A tyrosine on one strand of the target, a transposase, lends both an aromatic ring and a hydroxyl group to the site where the starting nanobody is modelled to sit. All structures here are predictions, and every change in binding comes from a computational assessment of them rather than from measurement.

Target sequence: MRMFIDLPAVYLHRDPIDFRVGIDGLAARVEQEMALSPLTGALFIFTNRRRDRVKILYWDQTGFALWVKRLEAARFAWPRKVSEAVLTLSEDQLQWLLAGYDITLMKPHPSLVYQRVS

Starting nanobody: QVQLQESGGGLVQAGGSLTLSCAVSGLSLSRYSVGWFRQAPGKEREFVAAITRSDGRTYYTDSVKGRFTISRDNAKNTVFLQMNSLKPEDTAVYYCAAGYGINLNGQVKERYYNYWGQGTQVTVSS

Structure prediction before any mutation:
Amino acid sequence: MRMFIDLPAVYLHRDPIDFRVGIDGLAARVEQEMALSPLTGALFIFTNRRRDRVKILYWDQTGFALWVKRLEAARFAWPRKVSEAVLTLSEDQLQWLLAGYDITLMKPHPSLVYQRVS
Amino acid sequence: QVQLQESGGGLVQAGGSLTLSCAVSGLSLSRYSVGWFRQAPGKEREFVAAITRSDGRTYYTDSVKGRFTISRDNAKNTVFLQMNSLKPEDTAVYYCAAGYGINLNGQVKERYYNYWGQGTQVTVSS
């Protein structure tokens, strides 16, 4: 199963954190710094100061899961010049961030909403 | 212990006006996007209006644009929805919600809102 199919809300913690904390430390950051419950099934995304790692914390109804990616020769293009301490990402923006794009510079085509299919 | 409480709903004749209020306790509205949603009987809950936390930009669904105005008073921890030129189609339960409800594309989605009020009934008679 692909981790990111049919995602709930995706929240990015703008400021880098010290990745020596474990799951409980990340959950505490969600509560204390993002002012959200870490138990909703949303994805909470963090990076370290070097921006060569990403951690994604989420609750899967039986426990916390932690997804980790390390870039071996690059850094993520993390959104640092925004005023908001927490950013909400679309599913596409999450995929683009993980692929190394600077998502603050990307402007996709507007989504069309059709009122009915019958 | 976070609570959002709507008020100001009621019965109004078509063409009339109402102001809905959403009083918030247990969190500071300056940290959240606030939105209004509505649900008519037998329909899905739909987005009405939202205001951002940082720069105060406002977003409206097309059917209310020009008639409804969202605003907030951070000192009173209260959000308002001024509804003018009401139509029978505006009849619904109106909910306020708070969260990080607007993504970087400017899209507003119900699932981005984490805290919800109980709703207030607005009925517009012809």

Numbering runs sequentially along each chain, not by an antibody scheme, and residues belong to the binder unless marked as the target's. That tyrosine, target Y11, meets Y100, Y112 and N114 of CDR3. The same loop also lies against target V86 to L89, while CDR1 reaches target E33 and A35, and CDR2 reaches target E84 and V86.

## Variant 1

What happens when Y112F removes a hydroxyl from CDR3?

Result: Predicted binding is greatly reduced. Y112 rests against target A9 and T88, and its backbone hydrogen-bonds to target Y11. Phenylalanine could in principle do the same, but the variant cannot be placed reliably on the target, so the cause is unclear. The starting sequence remains the working design.

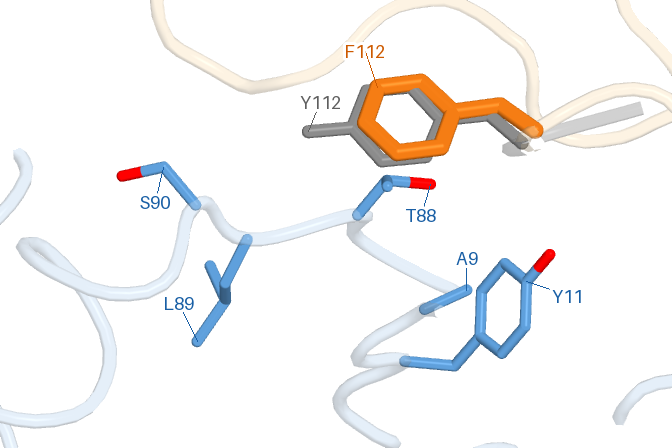
Y112F beside target A9, Y11 and T88, with the old side chain in gray, the new one in orange and target residues in blue. Dashes in these pictures mark polar contacts in a single prediction; the text goes by what most predictions agree on, which may be fewer bonds.

## Variant 2

How does N105I, an exchange of amide for hydrocarbon in CDR3, fare?

Result: It ranks far worse and is dropped. N105 hydrogen-bonds to target Q93 and touches target P108. An isoleucine side chain cannot form that bond, which may explain the loss, although there is no trustworthy model of the new complex to check.

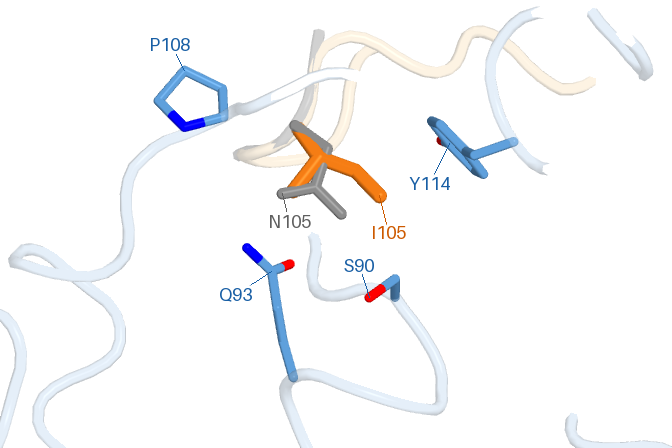
N105I near target S90, Q93 and P108.

## Variant 3

What does Y115F, which leaves a bare ring at the end of CDR3, do?

Result: Predicted binding is improved, and Y115F enters the working design. The tyrosine's hydrogen bond to the backbone of target A35 disappears, and F115 only grazes target A35 and L36. Meanwhile R31 gains contact with target A35. A nonpolar ring may suit these nonpolar neighbours, but such light contact explains little by itself.

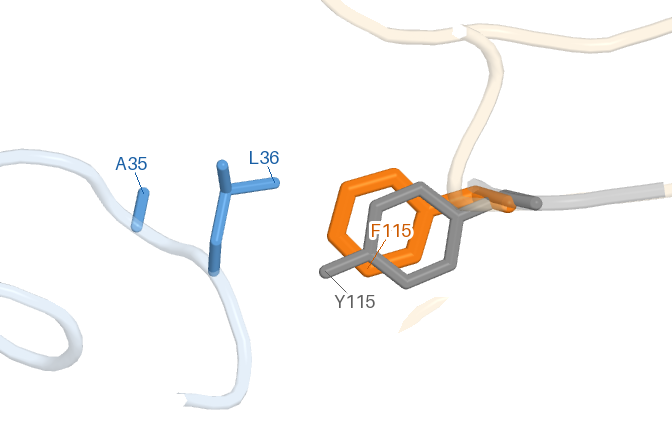
Y115F with target A35 and L36.

## Variant 4

How does R31Q+N114D, which makes CDR1 and CDR3 more negative, compare?

Result: The pair ranks far worse, and neither substitution is kept. In the working design, R31 bonds to the backbone of target E33 and touches target A35, while N114 bonds to target Y11 and lies against target L36. Glutamine has less reach than arginine, and aspartate would put a charge beside a leucine. Either could be costly, but the variant yields no dependable structure and the effects cannot be separated.

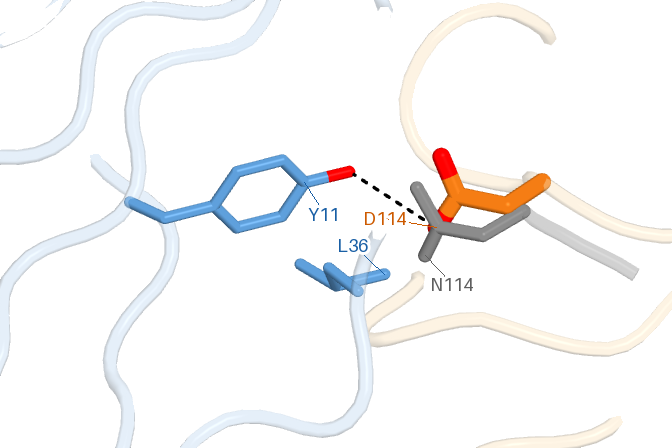
N114D next to target Y11 and L36.

## Variant 5

What follows from Y32F+R111K, two conservative substitutions in CDR1 and CDR3?

Result: This variant ranks better, and both are carried forward. Position 32 trades a hydrogen bond to the backbone of target A35 for packing against that residue. K111 retains the bond that R111 makes to the backbone of target L7 in the working design, and adds contact with target P8 and A9.

Elsewhere, R53 gains a bond to the backbone of target V86 and F115 settles against target L36, while R31 leaves target A35 and both Y112 and N114 lose their bonds to target Y11. The added nonpolar contact plausibly helps offset these losses, though neither substitution can be credited alone.

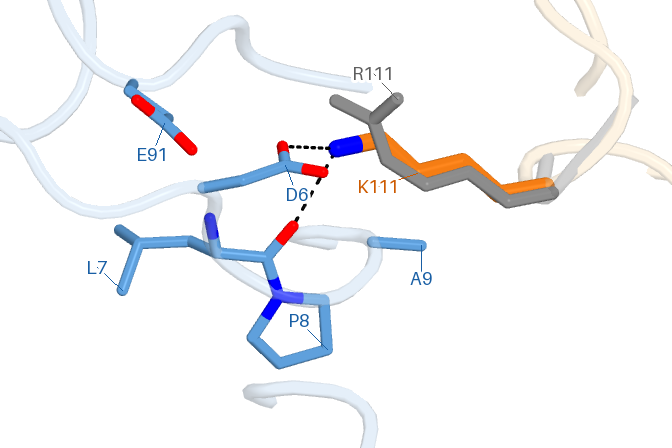
R111K alongside target L7, P8 and A9.

## Variant 6

What is the effect of R53F+G101Y, which adds a ring to both CDR2 and CDR3?

Result: Predicted binding is sharply reduced, so the working design stands. R53 forms a salt bridge with target E84 and a hydrogen bond to the backbone of target V86, and phenylalanine can supply neither. G101 just brushes target T88, where a tyrosine might not fit. Both explanations are tentative, since the paired variant has no reliable placement.

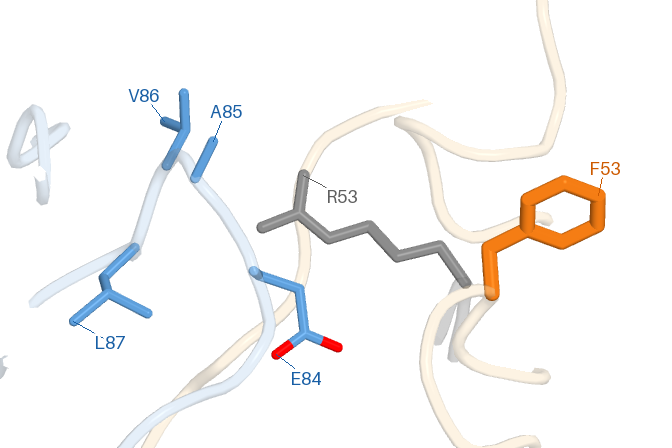
R53F near target E84, A85, V86 and L87.

## Variant 7

Does S33D, which places an acid in CDR1, change the ranking?

Result: It ranks better and joins the working design. Neither serine nor aspartate makes a lasting contact with the target, yet the hydrogen bonds from N114 and the Y112 backbone to target Y11 return. The effect is presumably indirect, perhaps through the way the binder's loops sit together.

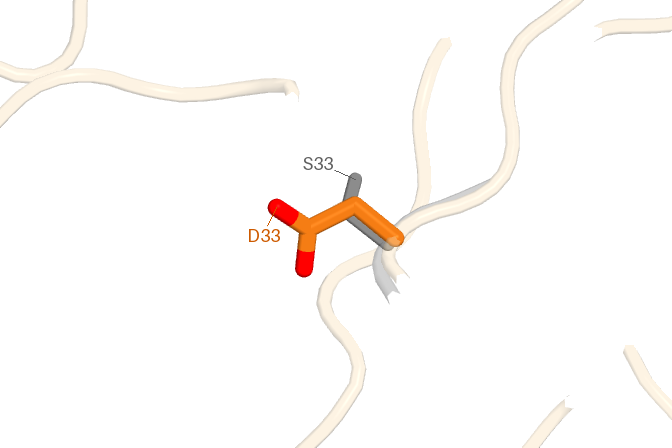
S33D, with no target residue close enough to be drawn.

## Variant 8

How does the smaller, polar ring of F115H perform?

Result: Predicted binding is much reduced, and F115 stays. Histidine gives up packing against target L36 and bonds to the backbone of target A35, as the original tyrosine does. Both polar rings rank below phenylalanine, suggesting that nonpolar contact is worth more here than that bond. A polar group must shed water to enter an interface, so a new hydrogen bond need not be a net gain.

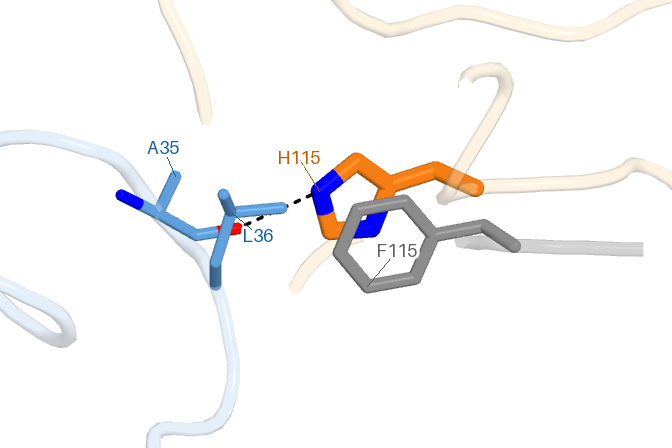
F115H beside target A35 and L36.

## Variant 9

What happens when R53L puts a shorter, neutral side chain in CDR2?

Result: The variant ranks worse and is set aside. Arginine lies along target E84 and bonds to the backbone of target V86, whereas leucine finds no consistent partner. The bond from S54 to target E84 also goes, as does the contact of K111 with target A9. This acidic spot seems to favor a long, positively charged hydrogen-bond donor.

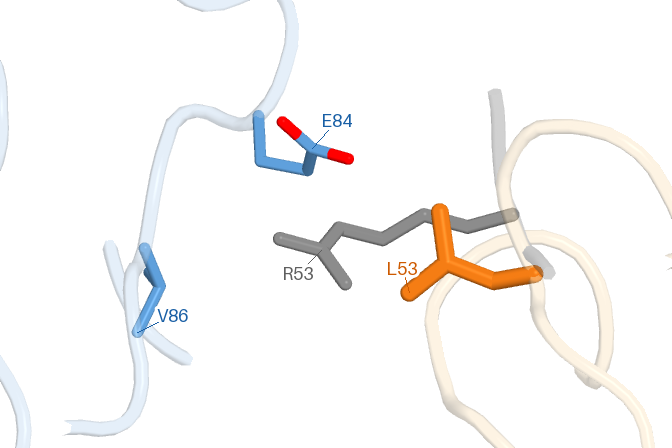
R53L with target E84 and V86.

## Variant 10

Where does Y100L, an aromatic-to-aliphatic substitution in CDR3, rank?

Result: It ranks worse than the working design and is not adopted. Y100 nestles among target Y11, M34, L36 and V86 and hydrogen-bonds to the backbone of target M34. Leucine keeps the main-chain bond to target T88 and most of the packing, but loses both links to target M34. Y112 and N114 also lose their bonds to target Y11, and F115 parts from target L36, so the tyrosine may help position its neighbours.

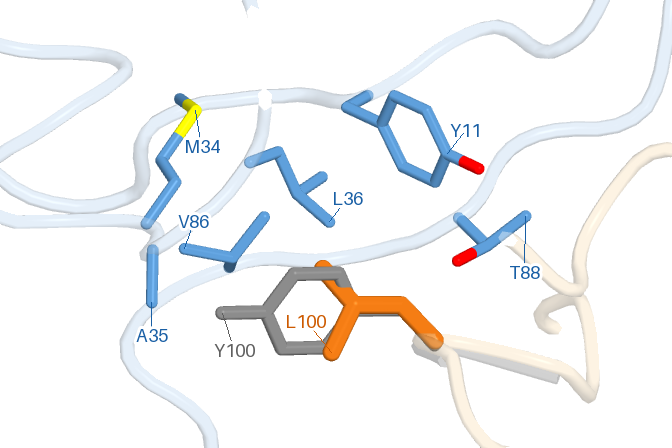
Y100L among target Y11, M34, L36, V86 and T88.

## Variant 11

What comes of N103V+F115Y, which makes one CDR3 position less polar and another more so?

Result: Predicted binding is strongly reduced, and both are discarded. V103 keeps the asparagine's contacts with target T88 and L89 and adds target S90. Y115 exchanges packing against target L36 for the bond to the backbone of target A35. Nearby, L104 loses target L87, N105 its bond to target Q93, and K111 its contact with target P8. Variant 3 suggests that the return to tyrosine contributes, but the share due to valine is unknown.

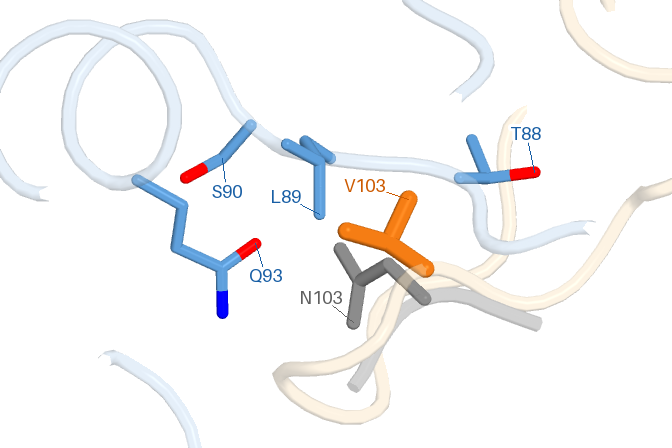
N103V near target T88, L89, S90 and Q93.

## Variant 12

How does the small, branched side chain of Y100V affect predicted binding?

Result: It is reduced, and Y100 is retained. Valine touches target Y11, V86 and L87 and preserves the main-chain bond to target T88. It appears too short to reach target M34 and L36, and F115 again loses its hold on target L36.

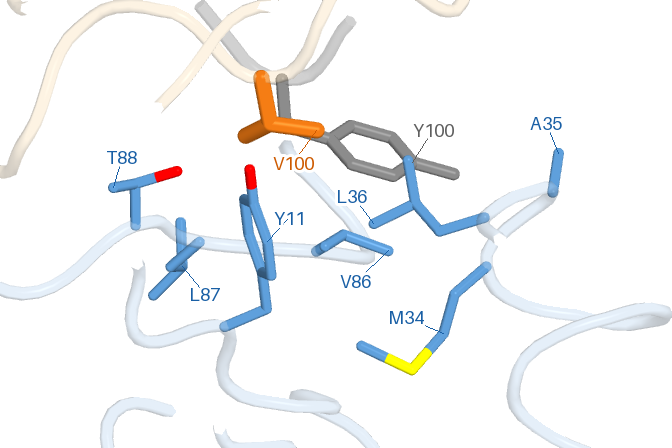
Y100V amid target Y11, M34, L36, V86 and L87.

## Variant 13

What about Y100H, which offers a ring able to hydrogen-bond?

Result: Histidine ranks worse, leaving the working design as it is. It keeps the tyrosine's hydrogen bonds to target M34 and T88 but no longer packs against target M34. The N114 bond to target Y11 and the F115 contact with target L36 are lost too. Leucine, valine and histidine all forfeit packing against the methionine, which suggests that the full size of tyrosine matters.

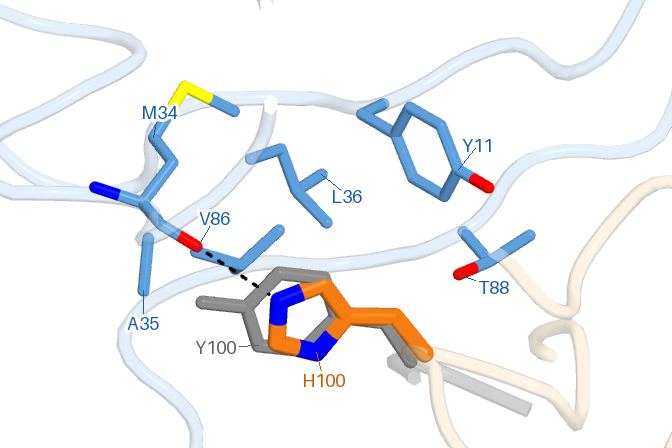
Y100H surrounded by target Y11, M34, L36, V86 and T88.

## Variant 14

What does K111Y do by replacing a flexible, charged CDR3 side chain with a ring?

Result: Predicted binding is essentially unchanged, and K111 stays. Tyrosine still covers target P8 and A9 but lacks the bond to the backbone of target L7. That bond may be worth little, or the ring's packing may make up for it.

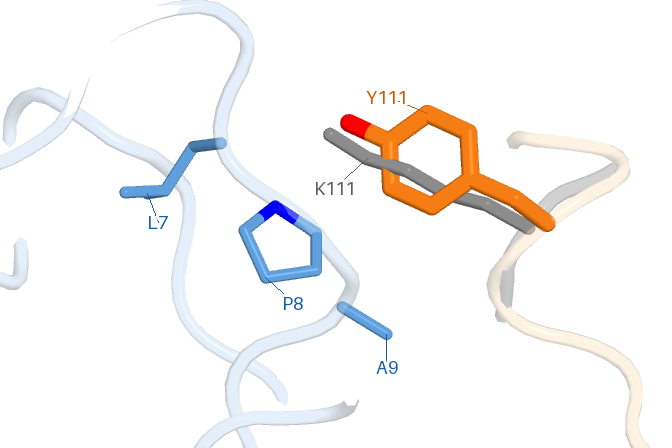
K111Y beside target L7, P8 and A9.

## Variant 15

How does Y112F fare now that the working design carries other substitutions?

Result: It ranks worse here too and is not kept. F112 touches target A9, Y11 and T88, but its backbone bond to target Y11 is gone and the binder shifts. Y100 and L104 lose their main-chain bonds to target T88, and N103 loses its contact there. The hydroxyl may help seat CDR3, although the modelled contacts show no bond from it.

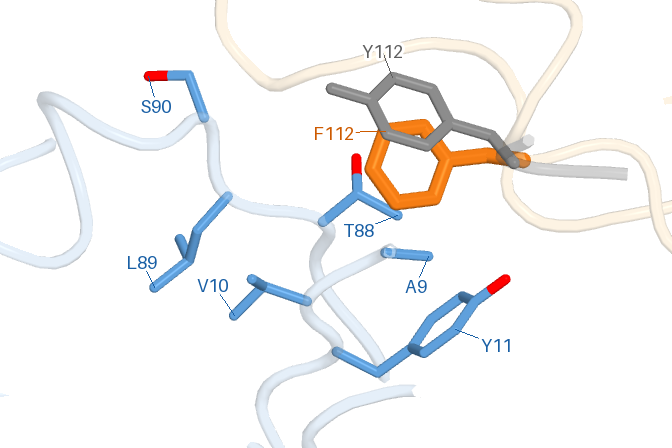
Y112F with target A9, V10, Y11 and T88.

## Variant 16

What is the outcome of Y112H, a smaller polar ring at the same position?

Result: Predicted binding is greatly reduced, so Y112 remains. Like phenylalanine, histidine touches target A9, Y11 and T88 without the backbone bond to target Y11. K111 also comes away from target P8 and A9, and F115 from target L36. The position seems to need tyrosine's particular combination of length and a polar tip.

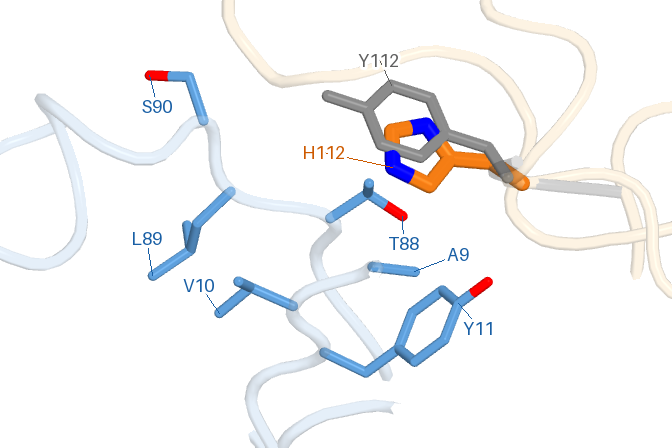
Y112H near target A9, V10, Y11 and T88.

## What the predictions favor

The best design overall is Y32F+S33D+R111K+Y115F. It ranks far better than the starting nanobody, and its interface is predicted with confidence.

Its sequence: QVQLQESGGGLVQAGGSLTLSCAVSGLSLSRFDVGWFRQAPGKEREFVAAITRSDGRTYYTDSVKGRFTISRDNAKNTVFLQMNSLKPEDTAVYYCAAGYGINLNGQVKEKYYNFWGQGTQVTVSS

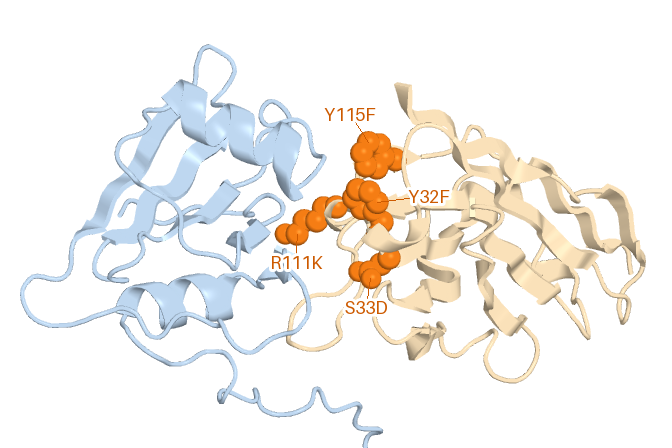
The whole final complex, with the target in pale blue, the binder in pale orange and the side chains that differ from the start as orange spheres.

CDR3 carries most of the modelled interface. Y100 and L104 hold target T88 through main-chain hydrogen bonds, and L104 adds packing against target L87, L89, Q93 and I103. The predictions favor tyrosine at 100, where it spans target Y11, M34, L36 and V86, and at 112, beside target A9 and T88. They also prefer polar side chains to hydrocarbon ones at two positions: arginine at 53 for target E84 and the backbone of target V86, and asparagine at 105 for target Q93.

Near target A35 and L36, the preference is for nonpolar rings, clearly so for F115 and possibly for F32, which is tested only together with K111. Aspartate at 33 is favored without steady target contact, and position 111 accepts either lysine or tyrosine against target P8 and A9.

The substitutions to avoid are smaller side chains at 100 or 112, hydrophobic ones at 53 or 105, and polar rings at 115. R31Q, N114D, G101Y and N103V appear only in pairs that rank far worse, so they call for caution, though their individual effects are unknown.